The starting design was a 119-residue nanobody modelled against a type II toxin-antitoxin system RelE/ParE family toxin from Bacillota. It sat with CDR2 and nearby framework residues across a helical face of the toxin, while CDR3 reached over to a strand. All the structures here, and every verdict on whether binding rose, fell or held steady, were computed rather than measured.

Target sequence: MGYKVESTRLAGQDLDEILNYMVKELGSPSAAVDFVDEVDSCYARLAEMPEMYEPCRDIRLKALGYRRAVIKNYVMIYKVVQSISTVFILRFFYGGRDYEKLL

Starting nanobody: QLQLVESGGGLVQPGGSLRLSCEASGFAVSDAAFGWYRQAPGKQRELVAFILTDGTQAYADSVKGRFTISRDNAKNTVYLQMNSLRPEDTAIYYCAARYRRGGLWTIYWGKGTPVTVSS

A model of the two together, with the target as the first chain:
């Protein structure tokens, strides 16, 4: 069986803010639906291949075991905990942001 | 026991309408974000509509203007009204909820309700 994929409270809040931004500020509800589809696909891939995406390049984040996946204009930060076969989705950030300093 | 039970699927002619229901047990529908997904044979599951806890709604381009998602807190049920149905809407339709439990957000899935649009 594959890995379990779990979202933290902060990751869930980040995702809700992104979706609200796409619907309300960008006026593009279809972009929000497409984004959720992409996130769902990413979760499915991670359940099968948890180390599919690269470690964060920042030395401190890499030492913490953090990895990153690019989804549209956003970066999803996650961590693999092998001992419990679980991927934890930690955060979503806009990709043009200096998000490494926020971690 | 958190549970989602879909109903309302069936066989309908092109141009017809169906209303799908997703009744939740073990939590209030007002506390979760909901999505309706569909999966046609041999295809990947796709999101067709969602509703956030604050009521914000969105629709896939393929169903926009034809499908409406709604929430009835008194009945603890989320609906998908499907109008002007087309053969390409044929799929198993799934209700999914993103609900916070134990400091984590988890997606809970129903078993699905089949919809067939055929002349």
């Amino acid at each position: 069986m594959g890995y379990k994929v779990e979202s933290t409270r902060l990751a869930g809040q980040d995702l809700d803010e992104i979706l609200n931004y796409m619907v309300k500020e960008l006026g593009s509800p279809s972009a929000a639906v497409d984004f959720v589809d992409e996130v769902d696909s990413c979760y499915a891939r991670l359940a099968e291949m948890p180390e599919m995406y690269e470690p964060c390049r920042d030395i401190r984040l890499k030492a913490l075991g953090y990895r990153r996946a690019v989804i549209k204009n956003y970066v999803m930060i996650y961590k693999v905990v092998q001992s419990i076969s679980t991927v934890f989705i930690l955060r979503f950030f806009y990709g043009g942001r200096d998000y490494e300093k926020l971690l | 026991q958190l549970q989602l039970v879909e109903s309302g699927g069936g066989l309908v002619q092109p141009g017809g309408s169906l209303r799908l229901s997703c009744e939740a047990s073990g939590f209030a529908v007002s506390d979760a974000a909901f999505g309706w997904y569909r999966q046609a044979p041999g295809k990947q599951r796709e999101l067709v509509a969602f509703i956030l806890t604050d009521g914000t709604q969105a629709y896939a381009d393929s169903v926009k203007g034809r499908f409406t998602i709604s929430r009835d807190n008194a009945k603890n049920t989320v609906y998908l009204q499907m109008n002007s149905l087309r053969p390409e809407d044929t799929a198993i339709y799934y209700c999914a909820a993103r609900y916070r439990r134990g400091g984590l957000w988890t997606i809970y899935w129903g078993k699905g309700t089949p919809v067939t649009v055929s002349s």

Numbering is sequential along each chain and follows no antibody scheme. At the centre of the interface, the binder's Phe50 rested on target Leu19, Ala32 and Val33, with binder Leu47 and Leu52 covering more of that hydrophobic patch. Polar contacts surrounded it, including a hydrogen bond from binder Tyr37 to target Asp40 and a salt bridge from binder Arg98 to target Asp16.

Each design below was made from, and compared with, the best one so far: the incumbent.

## Thr56 to Asp

Mutating Thr56 to Asp in CDR2 gave a design predicted to bind far more loosely than the incumbent. The threonine had hydrogen-bonded to target Asn20 and Lys24 while leaning on Val23 and Lys24. With aspartate, no reliable binding arrangement emerged. A nearby lysine might seem to invite an acid, but aspartate lacks threonine's methyl group and is costly to shield from water.

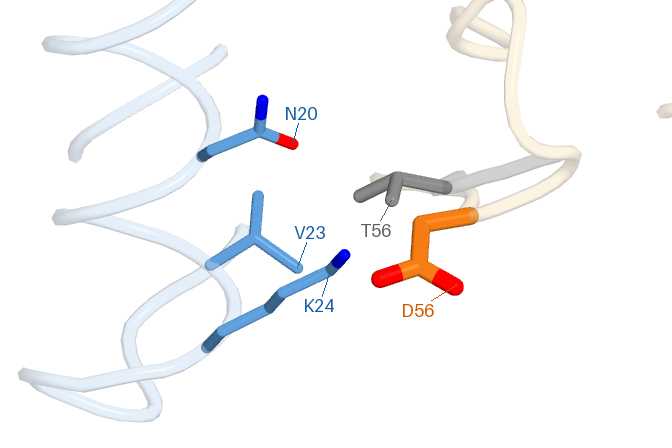
Thr56 to Asp, with the old side chain in gray, the new one in orange, and target Asn20, Val23 and Lys24 in blue. Only one of the repeated predictions is pictured each time, with dashes for its possible hydrogen bonds; the text counts only contacts that most of the models share.

## Phe50 to Lys and Gly103 to Asn

This design paired Phe50 to Lys in CDR2 with Gly103 to Asn in CDR3, and its predicted binding was far weaker than the incumbent's. The nanobody could not be placed with confidence. Gly103 had only grazed target Thr8 and Arg9, so putting a charge into the hydrophobic centre is the likelier cause, though the mutations were not separated.

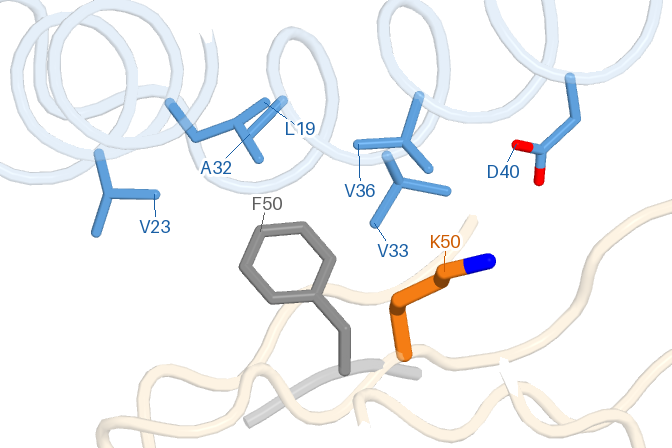
Phe50 to Lys among target Leu19, Ala32, Val33 and Val36.

## Leu104 to His

Carrying Leu104 to His in CDR3, the binder was predicted to lose affinity. Leucine had nestled against target Glu6 and Phe88, both in strands, whereas histidine only brushed Glu6 and Ser7. The more polar ring apparently made a poor partner for the target's phenylalanine.

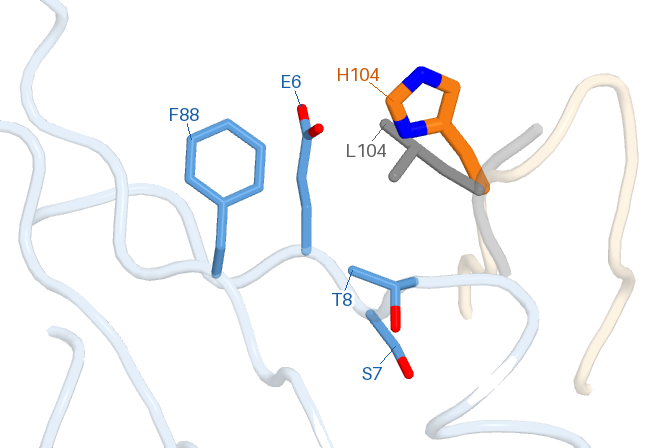
Leu104 to His beside target Glu6, Ser7, Thr8 and Phe88.

## Ala58 to Trp

Changing Ala58 to Trp in CDR2 made the modelled binding much looser. Alanine's methyl group had sat against target Pro29, and with tryptophan there was no trustworthy model of the complex. The large indole probably needed more room than this spot offered.

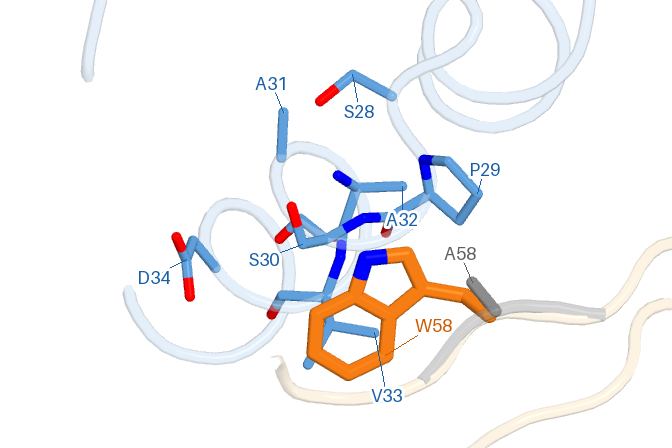
Ala58 to Trp, laid onto the earlier design's pose, with target residues Ser28 through Asp34.

## Gln57 to Ile and Trp105 to Phe

Here Gln57 to Ile in CDR2 came with Trp105 to Phe in CDR3, and predicted binding was stronger than the incumbent's. Position 57 stayed peripheral: glutamine had skimmed target Val23 and Pro29, and isoleucine skimmed only Val23. Phe105 kept tryptophan's backbone-to-backbone hydrogen bond with target Ser7 and its packing against Arg9 and Gly12.

Such similar contacts do not explain the gain, and neither mutation can take the credit alone. Both were carried forward.

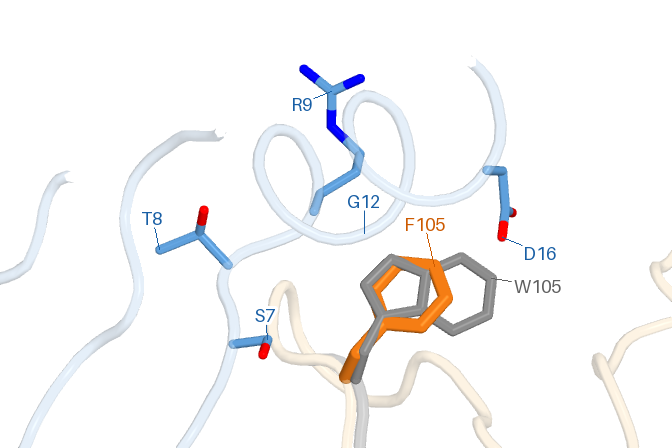
Trp105 to Phe beside target Ser7, Arg9 and Gly12.

## Asp54 to Asn

With Asp54 to Asn in CDR2, the binder improved in predicted affinity. Aspartate had made a hydrogen bond to target Asn20 and a salt bridge with Lys24, and asparagine kept only the hydrogen bond. A salt bridge does not always repay the cost of stripping water from its charges, so a neutral amide may have been the cheaper way to engage Asn20. This design became the incumbent.

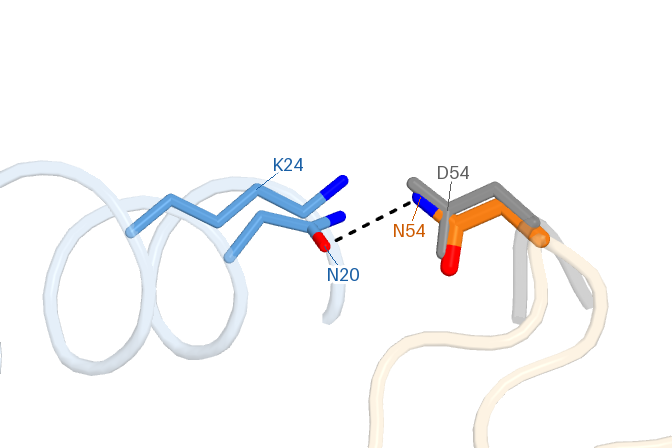
Asp54 to Asn beside target Asn20 and Lys24.

## Phe50 to Leu

Trimming Phe50 to Leu loosened the computed binding. The incumbent's ring spanned target Leu19, Ala32, Val33 and Val36, while leucine scarcely reached Leu19 and Val36. Binder Arg98 picked up a salt bridge with target Asp40, but that did not make up the difference. The patch seems to need the ring's reach as well as its hydrophobicity.

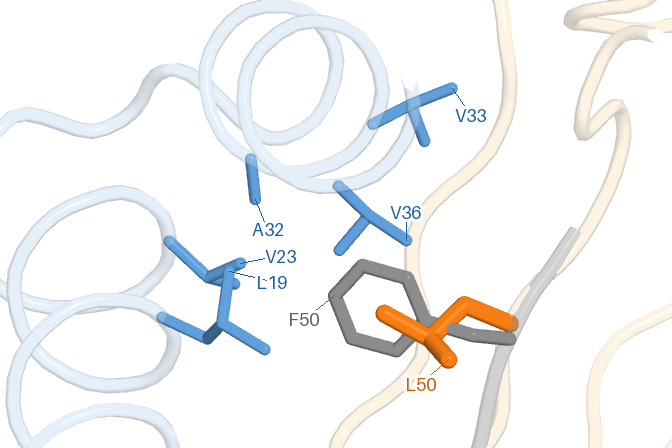
Phe50 to Leu among target Leu19, Ala32, Val33 and Val36.

## Ile57 to Met

The next design changed Ile57 to Met, and its predicted binding was on par with the incumbent's. Isoleucine lay at the fringe of target Val23 and Pro29, and methionine at the fringe of Val23, so there was probably little to gain or lose. Ile57 stayed.

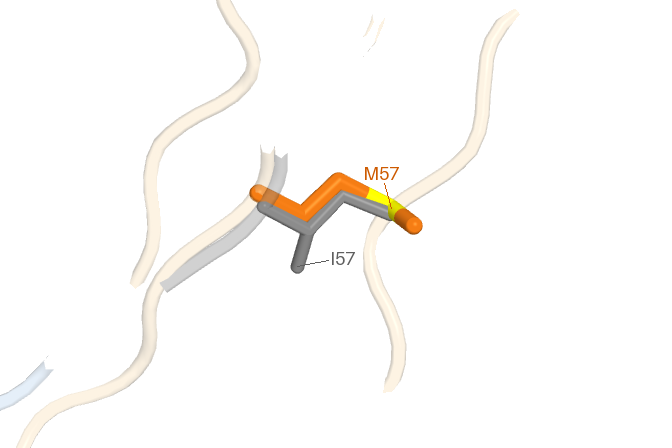
Ile57 to Met, with no target residue close enough to be drawn.

## Ala58 to Phe

Carrying Ala58 to Phe, the binder was impaired in predicted binding. Where alanine had met only target Pro29, the new ring also reached Leu19, Val23, Ala32, Val33 and Val36. However, binder Phe50 lost its hold on target Leu19, Ala32 and Val33. The two rings appear to have competed for one surface, so the added contacts came at a neighbour's expense.

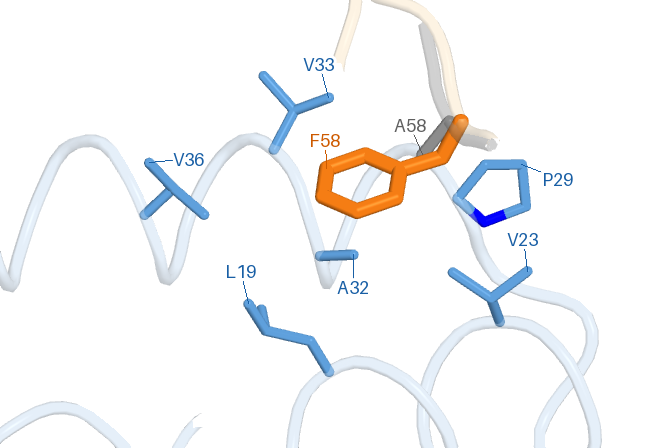
Ala58 to Phe among target Leu19, Val23, Pro29, Ala32, Val33 and Val36.

## Phe50 to Tyr

Mutating Phe50 to Tyr left the design far looser in predicted binding. Tyrosine still lay against target Leu19 and Val36 but gave up Ala32 and Val33. It differs only by a hydroxyl, which likely found neither room nor a hydrogen-bonding partner among these nonpolar side chains.

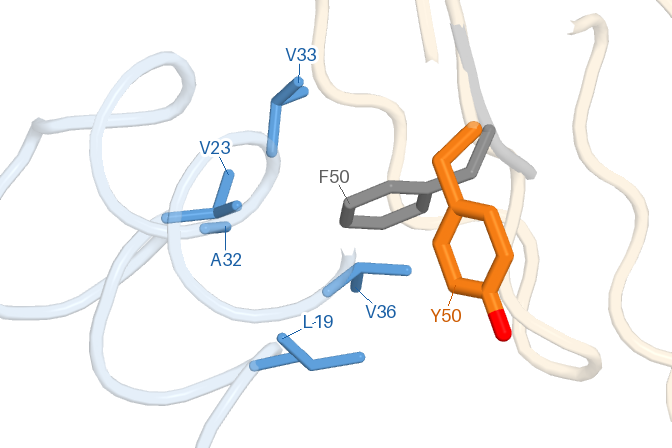
Phe50 to Tyr among target Leu19, Ala32, Val33 and Val36.

## Ile107 to Thr

For Ile107 to Thr in CDR3, computed binding was about level with the incumbent's. Neither side chain made lasting contact with the target, which plausibly explains why a smaller, more polar one was tolerated. The mutation was not kept.

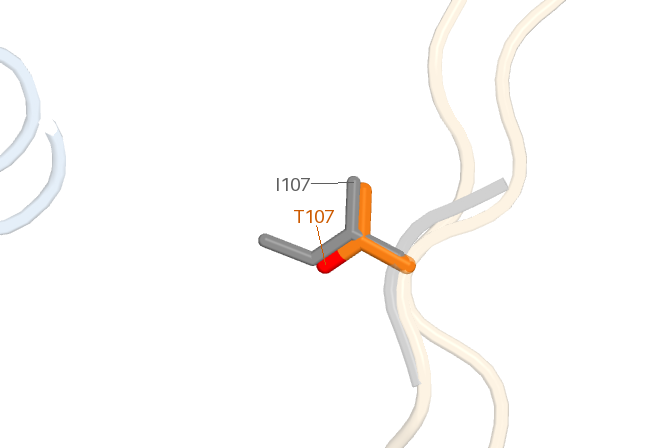
Ile107 to Thr, with no target residue near enough to show.

## Asn54 to Tyr and Ile57 to Val

With both Asn54 to Tyr and Ile57 to Val, the binder was expected to bind far more weakly. Tyr54 lost the hydrogen bond to target Asn20 and found no stable replacement, although binder Leu52 now met that target residue. Valine, like isoleucine, only grazed target Val23. Suspicion falls on position 54, but the paired mutations leave it unproven.

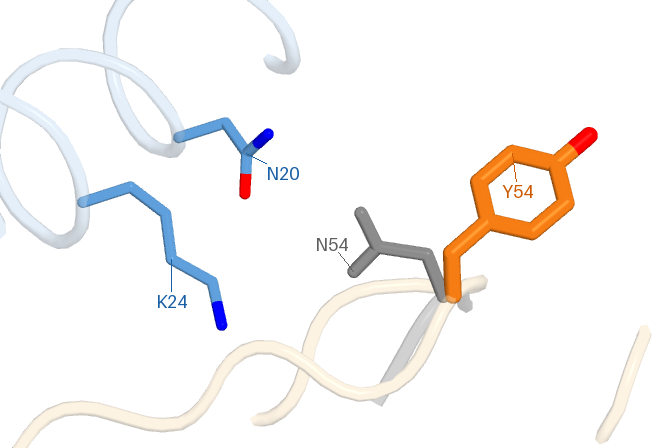
Asn54 to Tyr beside target Asn20 and Lys24.

## Leu52 to Ile and Leu104 to Ile

Combining Leu52 to Ile in CDR2 with Leu104 to Ile sharply loosened the predicted binding. Residue 52 shifted from target Leu19 to Asp16, a poorer match for a hydrocarbon. Residue 104 kept target Glu6 and Phe88 but let go of Thr8, and binder Leu47 lost its backbone hydrogen bond to target Asp37. Isoleucine branches closer to the backbone than leucine, which may have upset the fit at either site or both.

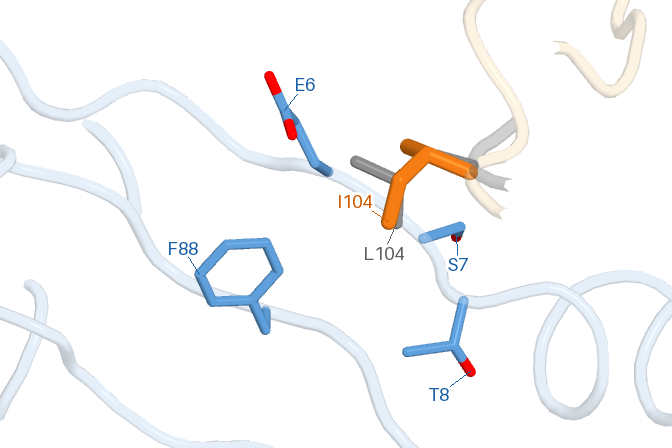
Leu104 to Ile beside target Glu6, Ser7, Thr8 and Phe88.

## Tyr59 to Trp

This design changed Tyr59 to Trp in CDR2, and its modelled binding was stronger than the incumbent's. Tyrosine had hovered at the edge of target Pro29, Ser30 and Val33, whereas tryptophan settled onto Pro29. Proline rings pair well with aromatic faces, and the broader indole probably closed a gap. Trp59 joined the incumbent.

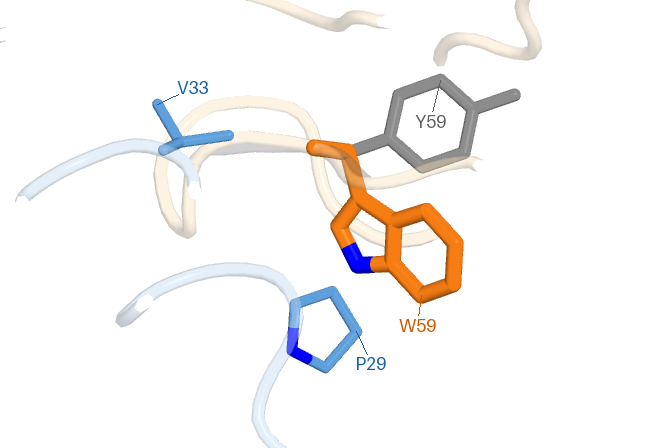
Tyr59 to Trp beside target Pro29 and Val33.

## Phe50 to Trp

Carrying Phe50 to Trp, the binder suffered a large predicted loss. Packing across target Leu19, Ala32, Val33 and Val36 dwindled to a glancing contact with Leu19. Elsewhere, binder Phe105 came away from target Arg9, while binder Leu52 gained target Asn20. The indole was probably too bulky to sit where phenylalanine had.

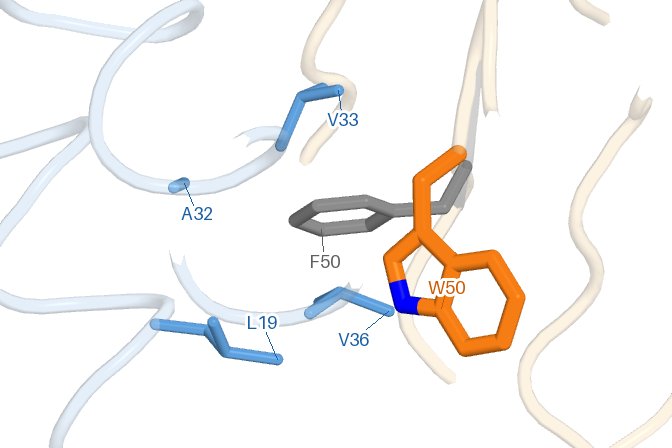
Phe50 to Trp among target Leu19, Ala32, Val33 and Val36.

## Phe105 to Ile

Changing Phe105 to Ile left predicted binding essentially indistinguishable from the incumbent's. The packing against target Arg9 and Gly12 disappeared, but the backbone hydrogen bond with Ser7 survived. That suggests the main chain mattered more here than the ring. Phe105 was retained.

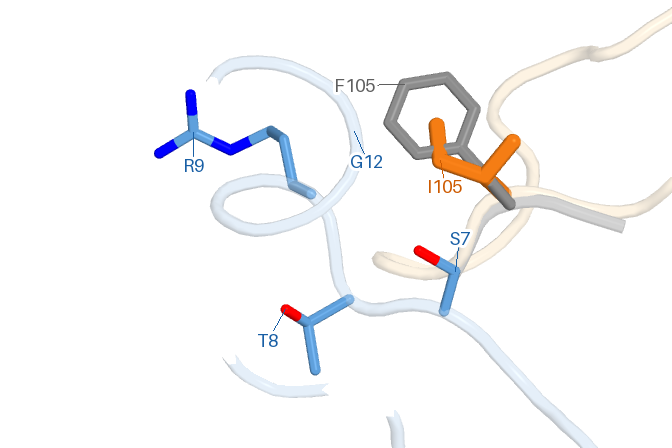
Phe105 to Ile beside target Ser7, Thr8, Arg9 and Gly12.

## Phe105 to Met

For Phe105 to Met, computed binding was on par with the incumbent's. Methionine likewise kept only the backbone bond to target Ser7, again pointing to a tolerant side-chain position. Binder Leu52 gained contact with target Asn20, and binder Leu104 lost target Thr8. The incumbent stood.

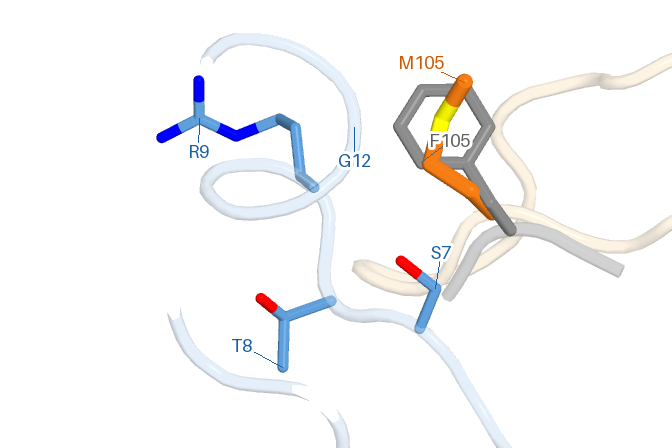
Phe105 to Met beside target Ser7, Thr8, Arg9 and Gly12.

## Ile57 to Leu and Phe105 to Thr

With Ile57 to Leu and Phe105 to Thr, the binder was about unchanged in predicted affinity. Leu57 remained at the margin of target Val23 and Pro29. Thr105 no longer leaned on target Arg9, but kept the backbone bond with Ser7, touched Ser7 and Gly12, and hydrogen-bonded to the backbone of Thr8.

Binder Arg100 also gained packing with target Gln13 and a salt bridge with Asp16, while binder Leu52 and Leu104 changed contacts as in the previous design. The new polar bonds may only have balanced what was lost. Neither mutation was kept.

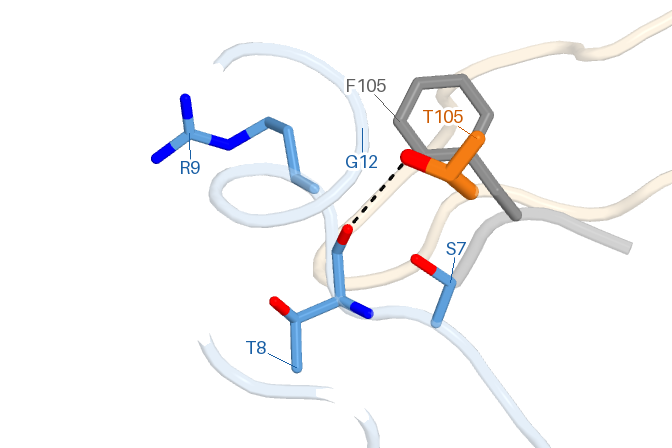
Phe105 to Thr beside target Ser7, Thr8, Arg9 and Gly12.

## Trp59 to Ile

Mutating Trp59 to Ile loosened the predicted binding. In place of tryptophan's packing against target Pro29, isoleucine made only faint contact with Pro29, Ser30 and Val33, much as tyrosine had. Hydrophobicity without the indole's reach seems to have been insufficient.

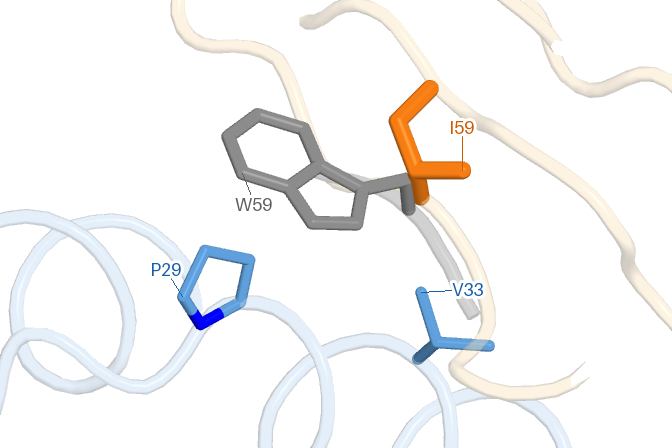
Trp59 to Ile beside target Pro29 and Val33.

## The best design and what the target wants

The top-ranked design carried Asp54 to Asn, Gln57 to Ile, Tyr59 to Trp and Trp105 to Phe. It was predicted to bind far better than the start, with a confidently modelled interface.

Its sequence: QLQLVESGGGLVQPGGSLRLSCEASGFAVSDAAFGWYRQAPGKQRELVAFILTNGTIAWADSVKGRFTISRDNAKNTVYLQMNSLRPEDTAIYYCAARYRRGGLFTIYWGKGTPVTVSS

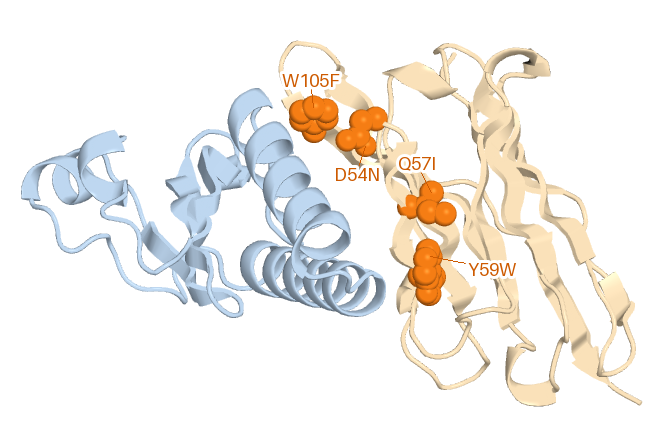
The whole final complex, with the target in pale blue, the binder in pale orange and the side chains that differ from the start as orange spheres.

The predictions favor a closely fitted hydrophobic centre: binder Phe50 on target Leu19, Ala32, Val33 and Val36, flanked by binder Leu47 and Leu52. Target Pro29 was best served by a small residue at binder position 58 and a broad aromatic at 59.

Around that centre, they favor neutral hydrogen-bonding partners for target Asn20, supplied by binder Asn54 and Thr56. The best design also linked binder Tyr37, Asp61 and Arg98 to target Asp40, Ser30 and Asp16 respectively, though those positions were never varied. In CDR3, the predictions favor Leu104 against target Phe88, while every side chain tried at 105 preserved the backbone bond to target Ser7. Binder positions 57, 105 and 107 offered the most freedom.

They argue against shrinking, enlarging or adding polarity to the binder's Phe50, crowding it from position 58, or placing aspartate at 56 or histidine at 104. On the evidence of paired mutations, tyrosine at 54 and isoleucines at 52 and 104 are also best avoided.